# Antibody side chains against a signal recognition particle target

A lysine on one of the target's helices stands out at this site: the antibody's heavy chain surrounds it with aromatic rings and pairs its charge with a glutamate. The target is a signal recognition particle protein from Alphaproteobacteria, possibly a single domain of it.

Target sequence: MRWLVPLLLCTYATAGAAQDLKSMTLANELGSVLASEELCDLSYNQSAIAAFIEKRVKADDLGFATNLRMMTAGQEFQLKGISASSKTAHCAQIRRVAKAYGFVS

Starting antibody Fv: VH: QVQLVQSGAEVKKPGASVKVSCKASGYTYTNYAIHWVRQAPGQGLEWMGRIIFGDGATKYAPRLQDRVTMTRDTSTSTVYMELSSLRSEDTAVYYCARTFLSLENYWGQGTTVTVSS VL: DVVMTQSPLSLPVTLGQPASISCKSSQSVNPYVVSNTLNWFQQRPGQSPRRLIYEISNRDSGVPDRFSGSGSGTDFTLKISRVEAEDVGVYYCMQKLNHRWTFGQGTRLEIK

Predicted complex (target, then binder):
Amino acid sequence: MRWLVPLLLCTYATAGAAQDLKSMTLANELGSVLASEELCDLSYNQSAIAAFIEKRVKADDLGFATNLRMMTAGQEFQLKGISASSKTAHCAQIRRVAKAYGFVS
Amino acid sequence: QVQLVQSGAEVKKPGASVKVSCKASGYTYTNYAIHWVRQAPGQGLEWMGRIIFGDGATKYAPRLQDRVTMTRDTSTSTVYMELSSLRSEDTAVYYCARTFLSLENYWGQGTTVTVSS
Amino acid sequence: DVVMTQSPLSLPVTLGQPASISCKSSQSVNPYVVSNTLNWFQQRPGQSPRRLIYEISNRDSGVPDRFSGSGSGTDFTLKISRVEAEDVGVYYCMQKLNHRWTFGQGTRLEIK
């Protein structure tokens, strides 16, 4: 019976790891977009951001807000010193993604 | 270490313009913003606008947008704020502040502008 | 437009006692972003403003741990656990939203 207990734990770990990866991937992608609002001279609709998160993040994902803040801060630090041409390319991508997310018109 | 040095005090007559400079020294990169904030004698802080140093993009306070212009000179790391059609209520200390998101917040020493006839 | 309201506007405090300053905004702060956030500033007599707290509750570099920020939504508080003589000055809350800064009216802290 010890082998069945490890299999059950692996199942929970596998399901939890998939959800954690999905949640962390969303935090990283959203964090990059949010960190770039000021840099790219964009003005996001605040209720659209809240709606986006509500639709995609489960209510019991207690770590999401912390992960998002960490990812956003990390992106801010990396963006601090980028070149003018890198900023142009980055902001072109951010505008497309922000529009797809519904944060801008 | 970033330091912001502003131009000296100005005395102006009503209807004139004033142009205040804010020069960044020390380590600099181009993605930061310069905000301008003024403080009339005995009063609180009033945000006037900001310019993104790297691309020159501006945003102005609605109350001032028809009188304020912000520009920058990338070769000297200097930002300028020009306020036209001066009135006595424009008498204030004018501060520049450099920011990059939450990572940086540096303030200049202030420039006193006095508008009197 | 954002409207920021501080209370009290004048705050006399005995040395070593706590102080608390309230700030209310007409627009909710978004805790997920730096582009809609709440900061606290100190302006000592004759000096430029200095940022104390960013993103609601984070102390800036060199700010003593007797300063703390808290709050959510539209209601925010700056606390000083034990007021020292060097704390005399005017305190401003500020909301950054849509690339704009909106300051509260200021709270004058003085030693009685």

All structures here, and all verdicts on whether binding rises, falls or holds, are computed rather than measured. Each step makes one or two swaps in the parent sequence, the best design so far. Numbering runs sequentially along each chain. Antibody residues are marked VH or VL, and unmarked numbered residues belong to the target.

## The light-chain loops and their heavy-chain neighbours

Does binding survive VL Y32K/V34T intact? The tyrosine rests on hydrophobic Ile53, Ala65 and Leu68, and the valine on Glu76. No, predicted binding weakens sharply, and the parent sequence stays. No reliable pose emerges. Burying a lysine's charge in a nonpolar patch is a plausible cost, though the threonine may share the blame.

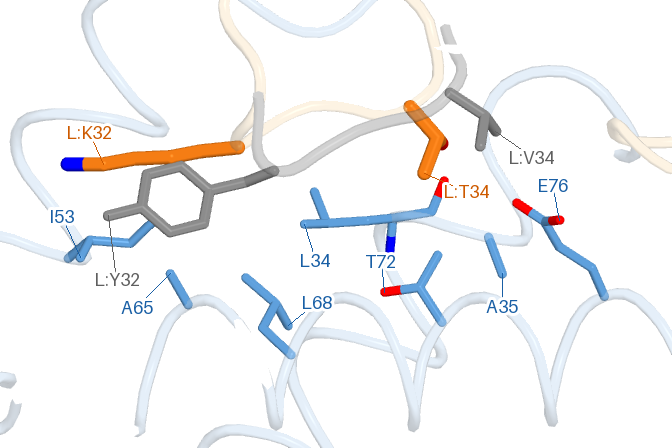
VL Y32K/V34T is laid onto the parent's pose near Ile53, Ala65, Leu68 and Glu76, with old side chains gray, new ones orange and target residues blue. These views use one predicted model apiece and draw its polar contacts as dashes; a bond that most other predictions lack is treated as absent in the text.

Is the interaction likely to be reinforced by VL N36L, which replaces an asparagine that packs against and hydrogen-bonds to Gln46? No, it is likely left as is, and the swap is dropped. The leucine only grazes Thr72. Losses elsewhere, including VL Ser35's hydrogen bond to Glu37, may be offset by gains such as VH Ser102's bond to Glu76.

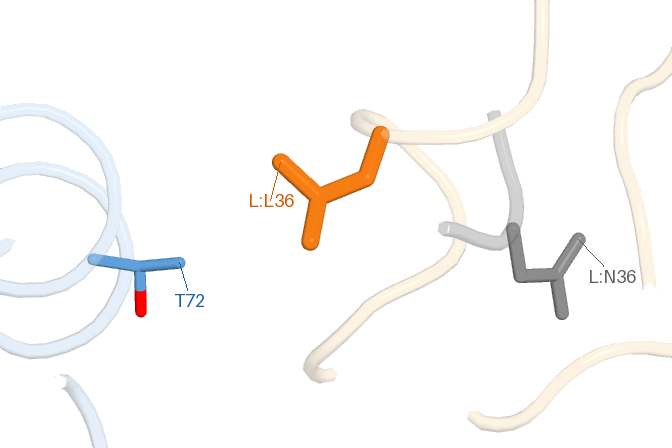
VL N36L appears beside Thr72, with the old binder laid onto the new pose.

What's the likely effect of VH R50Y/L101F, where the arginine forms a salt bridge with Asp41 and the leucine lies against Glu38 and Glu76? Likely a loss in binding, so neither swap is kept. The variant cannot be placed with confidence. The missing charge, the extra bulk between the glutamates, or both could be responsible.

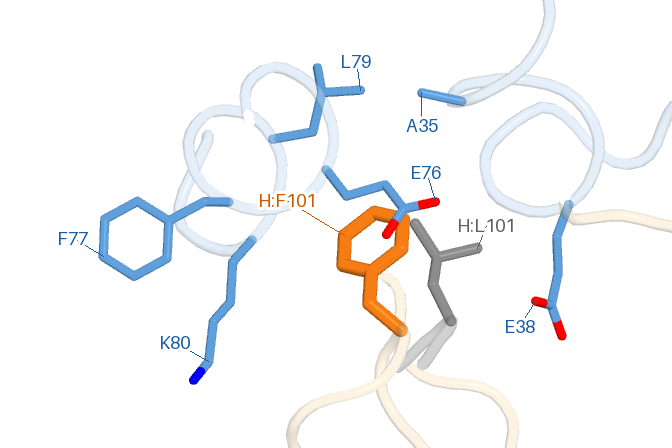
VH L101F is laid onto the parent's pose among Glu38, Glu76, Phe77 and Leu79.

How would VL Y32F change the interaction, removing just the hydroxyl from the ring on Ile53, Ala65 and Leu68? It would be expected to weaken it, and the tyrosine stays. Phenylalanine ordinarily suits such a nonpolar patch, and without a trustworthy pose the loss goes unexplained.

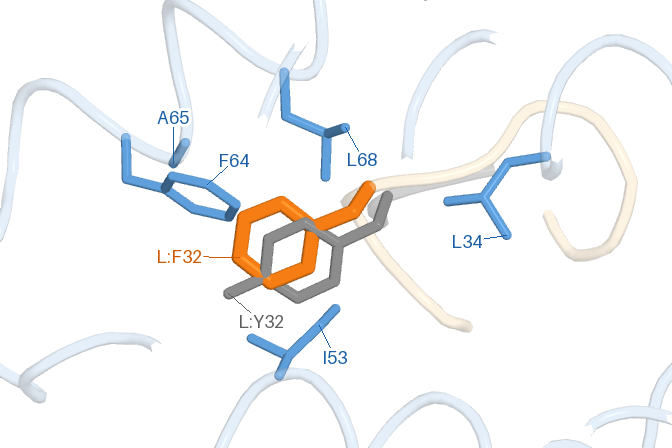
VL Y32F is shown with Ile53, Phe64, Ala65 and Leu68.

Does binding come through VL H99F intact? The histidine touches Glu38, Asp41 and Leu42, and hydrogen-bonds to Ser43 and the Leu42 backbone. No, it is predicted to weaken, and the swap is set aside. Phenylalanine cannot make those bonds, which may matter in this parent sequence, but the pose is too uncertain to tell.

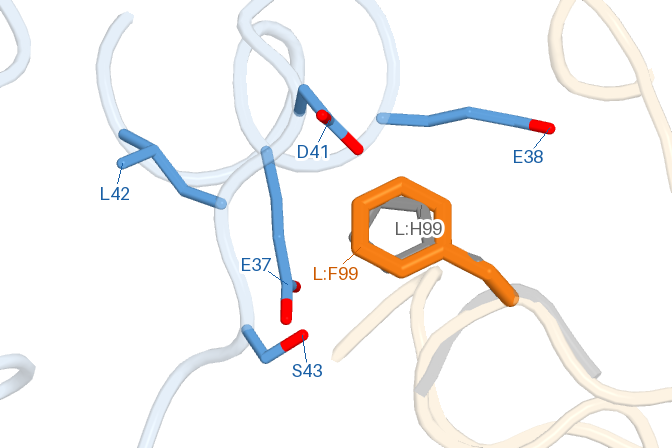
VL H99F is laid onto the parent's pose near Glu38, Asp41, Leu42 and Ser43.

Is VH Y29I, which replaces a tyrosine lying against Lys80, likely to reinforce the interaction? No, it likely undermines it, and the parent sequence stands. The modelled complex is unreliable, but a flat ring may cover the lysine's long carbon chain better than a short, branched side chain does.

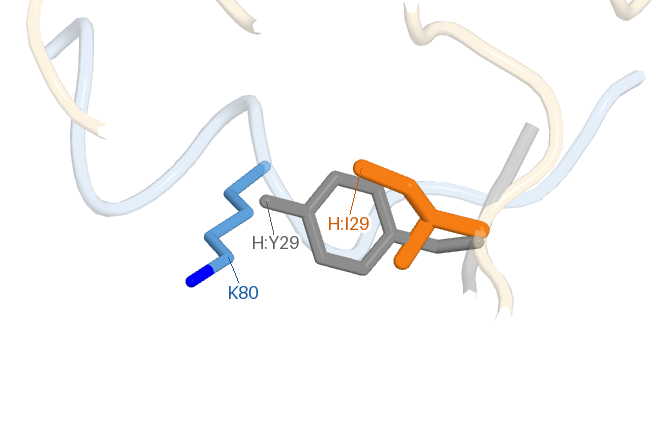
VH Y29I is shown beside Lys80.

## CDR-H2 and the adjoining heavy-chain loops

What's the likely effect of VH I52L, at an isoleucine that only brushes Lys87? Likely a gain in binding, and this variant becomes the parent sequence. The leucine packs against Asp41, although VL Asn30 loses its hydrogen bond to Gln46. Moving the branch one carbon outward probably gives the same nonpolar volume a better fit.

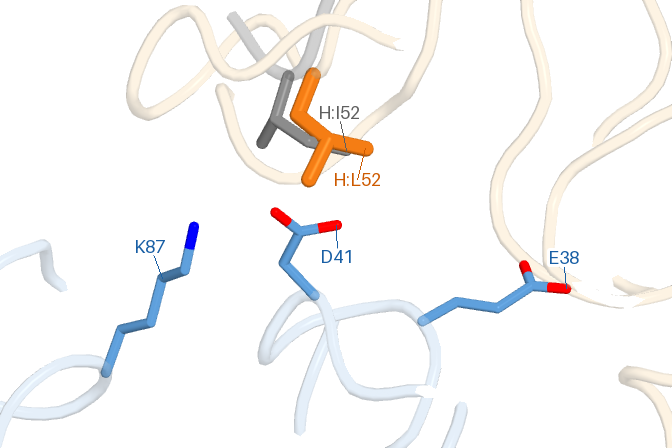
VH I52L is shown with Glu38, Asp41 and Lys87.

How would VH G54S/L101G change the interaction? The glycine has no lasting target contact, while the leucine meets Glu38 and Glu76. It would likely strengthen it, and both swaps are carried forward. VH Ser54 hydrogen-bonds to Lys87, and VH Gly101 hardly reaches the glutamates. VL Val34 gains contact with Thr72, and VL His99 with Glu37. The new bond may help, as may clearing a greasy group from between two acids, but this step cannot separate them.

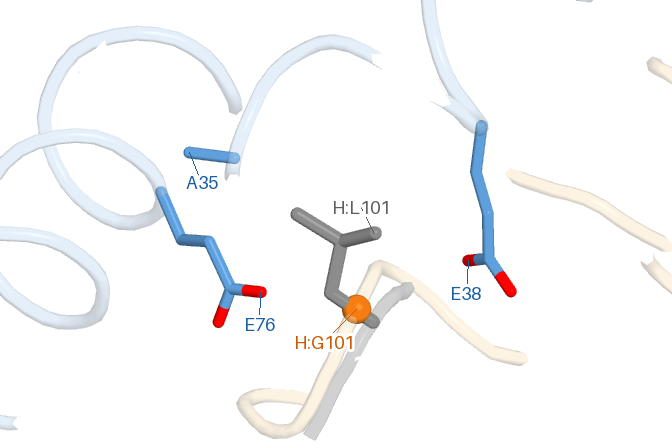
VH L101G is shown with Ala35, Glu38 and Glu76.

Does binding survive VH N31I/S102K intact? The asparagine touches Leu39 and hydrogen-bonds to the backbone of Lys80 and Ile82, while the serine bonds to Glu76 through both backbone and side chain. No, predicted binding falls steeply, and both swaps are discarded. Neither newcomer holds a steady contact, though VL Asn30 regains its bond to Gln46. The lost heavy-chain hydrogen bonds are the probable cause, with each swap's share unknown.

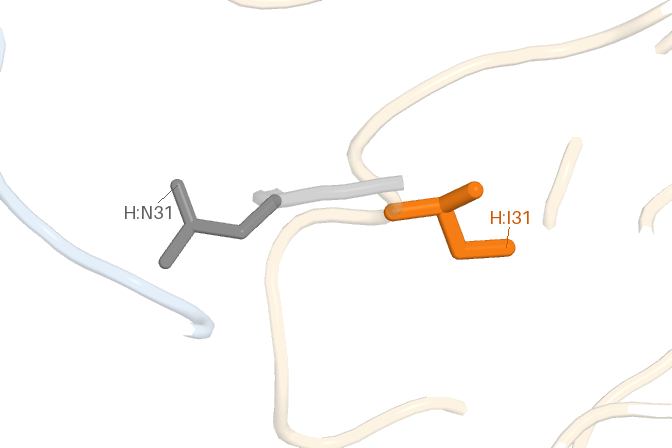
VH N31I is shown with the old binder laid onto the new pose and no target residue close enough to draw.

## Contacts along the target's helices and loops

Is the interaction likely to be reinforced by VL V34I, enlarging the valine that now sits on Thr72? No, it is likely unchanged, and the valine remains. Isoleucine leans on Glu76 instead, and VL His99 loses touch with Glu37. The added carbon seems to shift the packing without improving it.

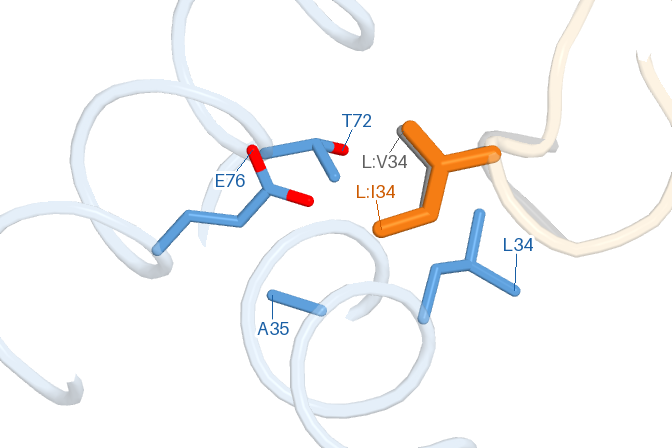
VL V34I is shown with Leu34, Ala35, Thr72 and Glu76.

What's the likely effect of VH Y29F, where the tyrosine now covers Lys80 and Gly81? Likely no real change, so the parent sequence is retained. Phenylalanine keeps both contacts. Set beside the earlier isoleucine, this suggests that the ring matters and the hydroxyl is dispensable.

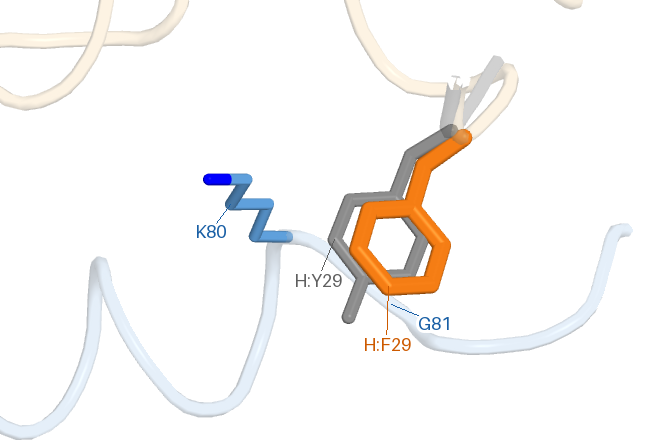
VH Y29F is shown against Lys80 and Gly81.

How would VL H99F change the interaction in the current parent sequence, where the histidine touches Glu37 and Glu38 and bonds to Ser43 and the Leu42 backbone? It likely wouldn't change it, and the histidine stays. Phenylalanine only skims Ser43, but neighbouring VL Asn98 gains hydrogen bonds to Glu37 and the Tyr44 backbone. That compensation may explain why a swap that hurt earlier is tolerated here.

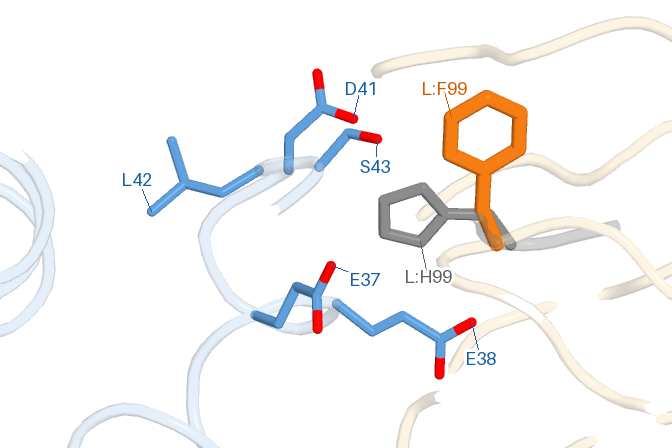
VL H99F is shown with Glu37, Glu38, Leu42 and Ser43.

Does binding survive VH S102H, replacing the serine that hydrogen-bonds to Glu76? Yes, it is predicted to remain intact, though the swap is not adopted. Histidine also bonds to Glu76 and adds contact with Ala73, so one hydrogen-bond donor appears to stand in for another.

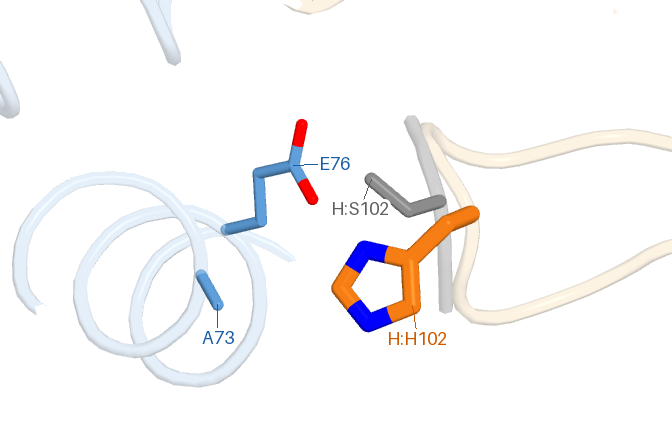
VH S102H is shown with Ala73 and Glu76.

Is VL L97I, at a leucine resting on Gln46, likely to reinforce the interaction? No, it likely leaves it as is, and the leucine is kept. Isoleucine makes no persistent contact, which suggests that this bit of packing contributes little.

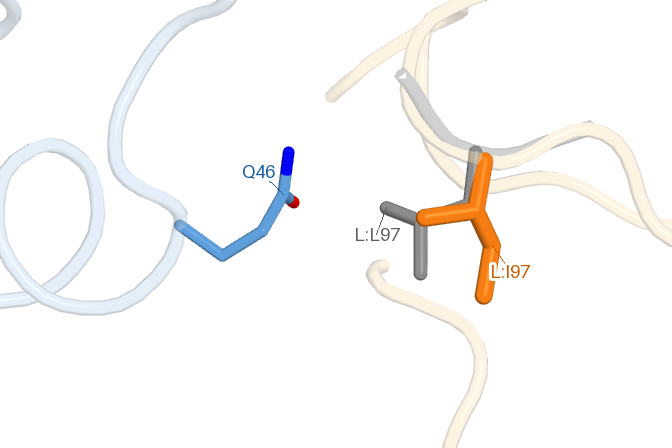
VL L97I is shown near Gln46.

What's the likely effect of VH E104D/VL Y32L? The glutamate packs against Lys80 and forms a salt bridge with it, while the tyrosine covers Ile53, Ala65 and Leu68. Likely no real change, and the pair is not carried on. Aspartate preserves the bridge and leucine reaches the same patch, so both roles seem filled. VH Leu103 gains contact with Lys80, while VL Val33 and VL Asn36 lose packing against Leu34 and Gln46, respectively.

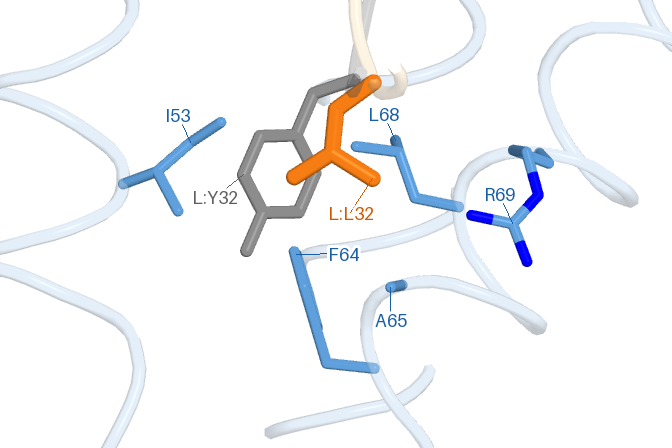
VL Y32L is shown with Ile53, Phe64, Ala65, Leu68 and Arg69.

## Around Asp41 and Glu76

How would VH R50N change the interaction, replacing the arginine paired with Asp41? It would be expected to weaken it greatly, so the arginine stays. Asparagine finds no stable contact, and VH Ser102 loses a hydrogen bond to Glu76. The likely need is a long, positive side chain, which also fits the earlier loss involving VH R50Y.

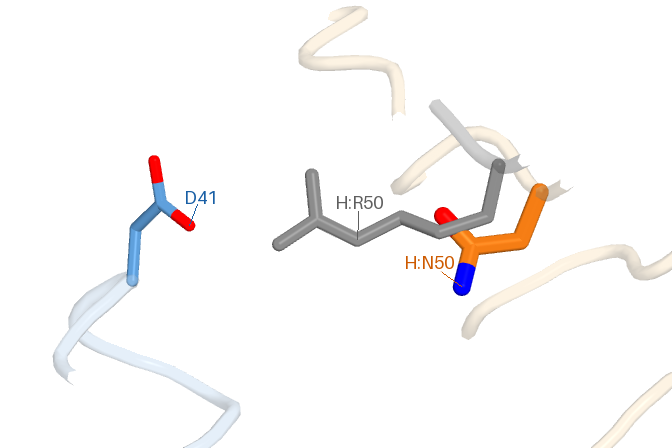
VH R50N is shown with Asp41.

Does binding survive VH S54Y/F100W intact? The serine bonds to Lys87, and the phenylalanine lies against Glu76, Leu79 and Lys80. No, it is predicted to weaken, and the parent sequence holds. Tyrosine touches Leu39 and Lys87 and bonds to the backbone of Glu38 and Leu39. Tryptophan touches Leu39, Leu79 and Lys80 and bonds to the Glu76 backbone. These ample contacts do not explain the loss, though the Lys87 hydrogen bond and VL Val34's contact with Thr72 both disappear.

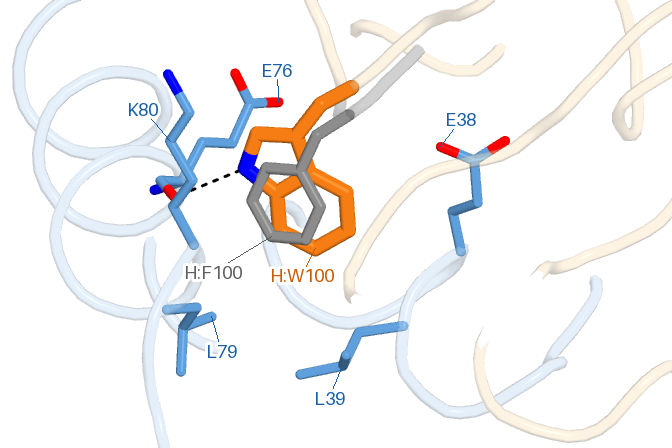
VH F100W is shown with Leu39, Glu76, Leu79 and Lys80.

Is the interaction likely to be reinforced by VL V34P, replacing the valine on Thr72? Yes, likely reinforced, and the swap joins the parent sequence. Proline nestles against the target's Leu34, Thr72 and Glu76, and VL Ser35 gains contact with Glu38. VH Ser102 loses a bond to Glu76, and VL His99 its contact with Glu37. The compact ring may fit between the helices while stiffening CDR-L1.

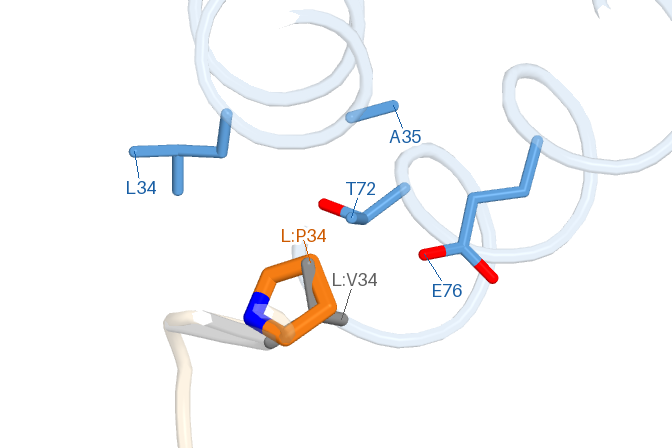
VL V34P is shown with Leu34, Ala35, Thr72 and Glu76.

## The whole interface

The best design of the series carries VH I52L/G54S/L101G and VL V34P. Its predicted binding is far better than the starting antibody's, and its interface is modelled with confidence.

Its sequence: VH: QVQLVQSGAEVKKPGASVKVSCKASGYTYTNYAIHWVRQAPGQGLEWMGRILFSDGATKYAPRLQDRVTMTRDTSTSTVYMELSSLRSEDTAVYYCARTFGSLENYWGQGTTVTVSS VL: DVVMTQSPLSLPVTLGQPASISCKSSQSVNPYVPSNTLNWFQQRPGQSPRRLIYEISNRDSGVPDRFSGSGSGTDFTLKISRVEAEDVGVYYCMQKLNHRWTFGQGTRLEIK

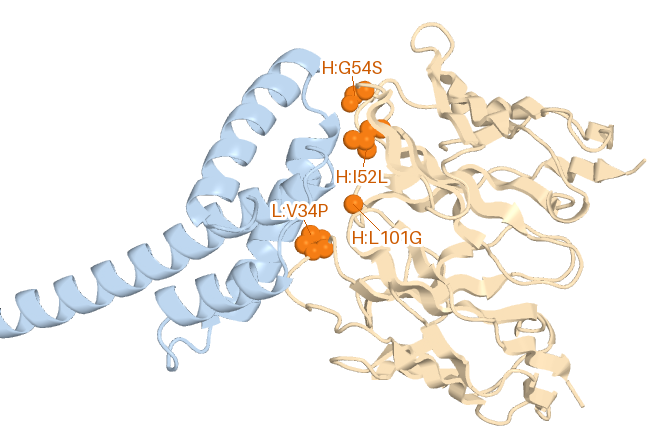
The whole final complex is shown with the target pale blue, the binder pale orange and the side chains that differ from the start as orange spheres.

What does this target want from a binder? The predictions favor matched charges and hydrogen bonds, most clearly VH Arg50 opposite Asp41. Around Lys80, they favor an aromatic ring at VH 29, with an acid at VH 104 and VH Phe100 alongside. VH Asn31 for the target's backbone and serine or histidine at VH 102 also seem worth keeping, although the loss there comes from a paired swap.

For shape, the predictions favor leucine at VH 52, proline at VL 34, and serine at VH 54 together with glycine at VH 101. The hydrophobic patch takes tyrosine at VL 32, or leucine in the one combination tried, yet phenylalanine fares worse. Histidine is the safer choice at VL 99.

The predictions argue against removing the charge that faces Asp41 or trading the VH 29 ring for isoleucine. On the less direct evidence of paired swaps, they also discourage lysine in the hydrophobic patch and larger aromatic side chains at VH 54, 100 and 101, even where these add contacts.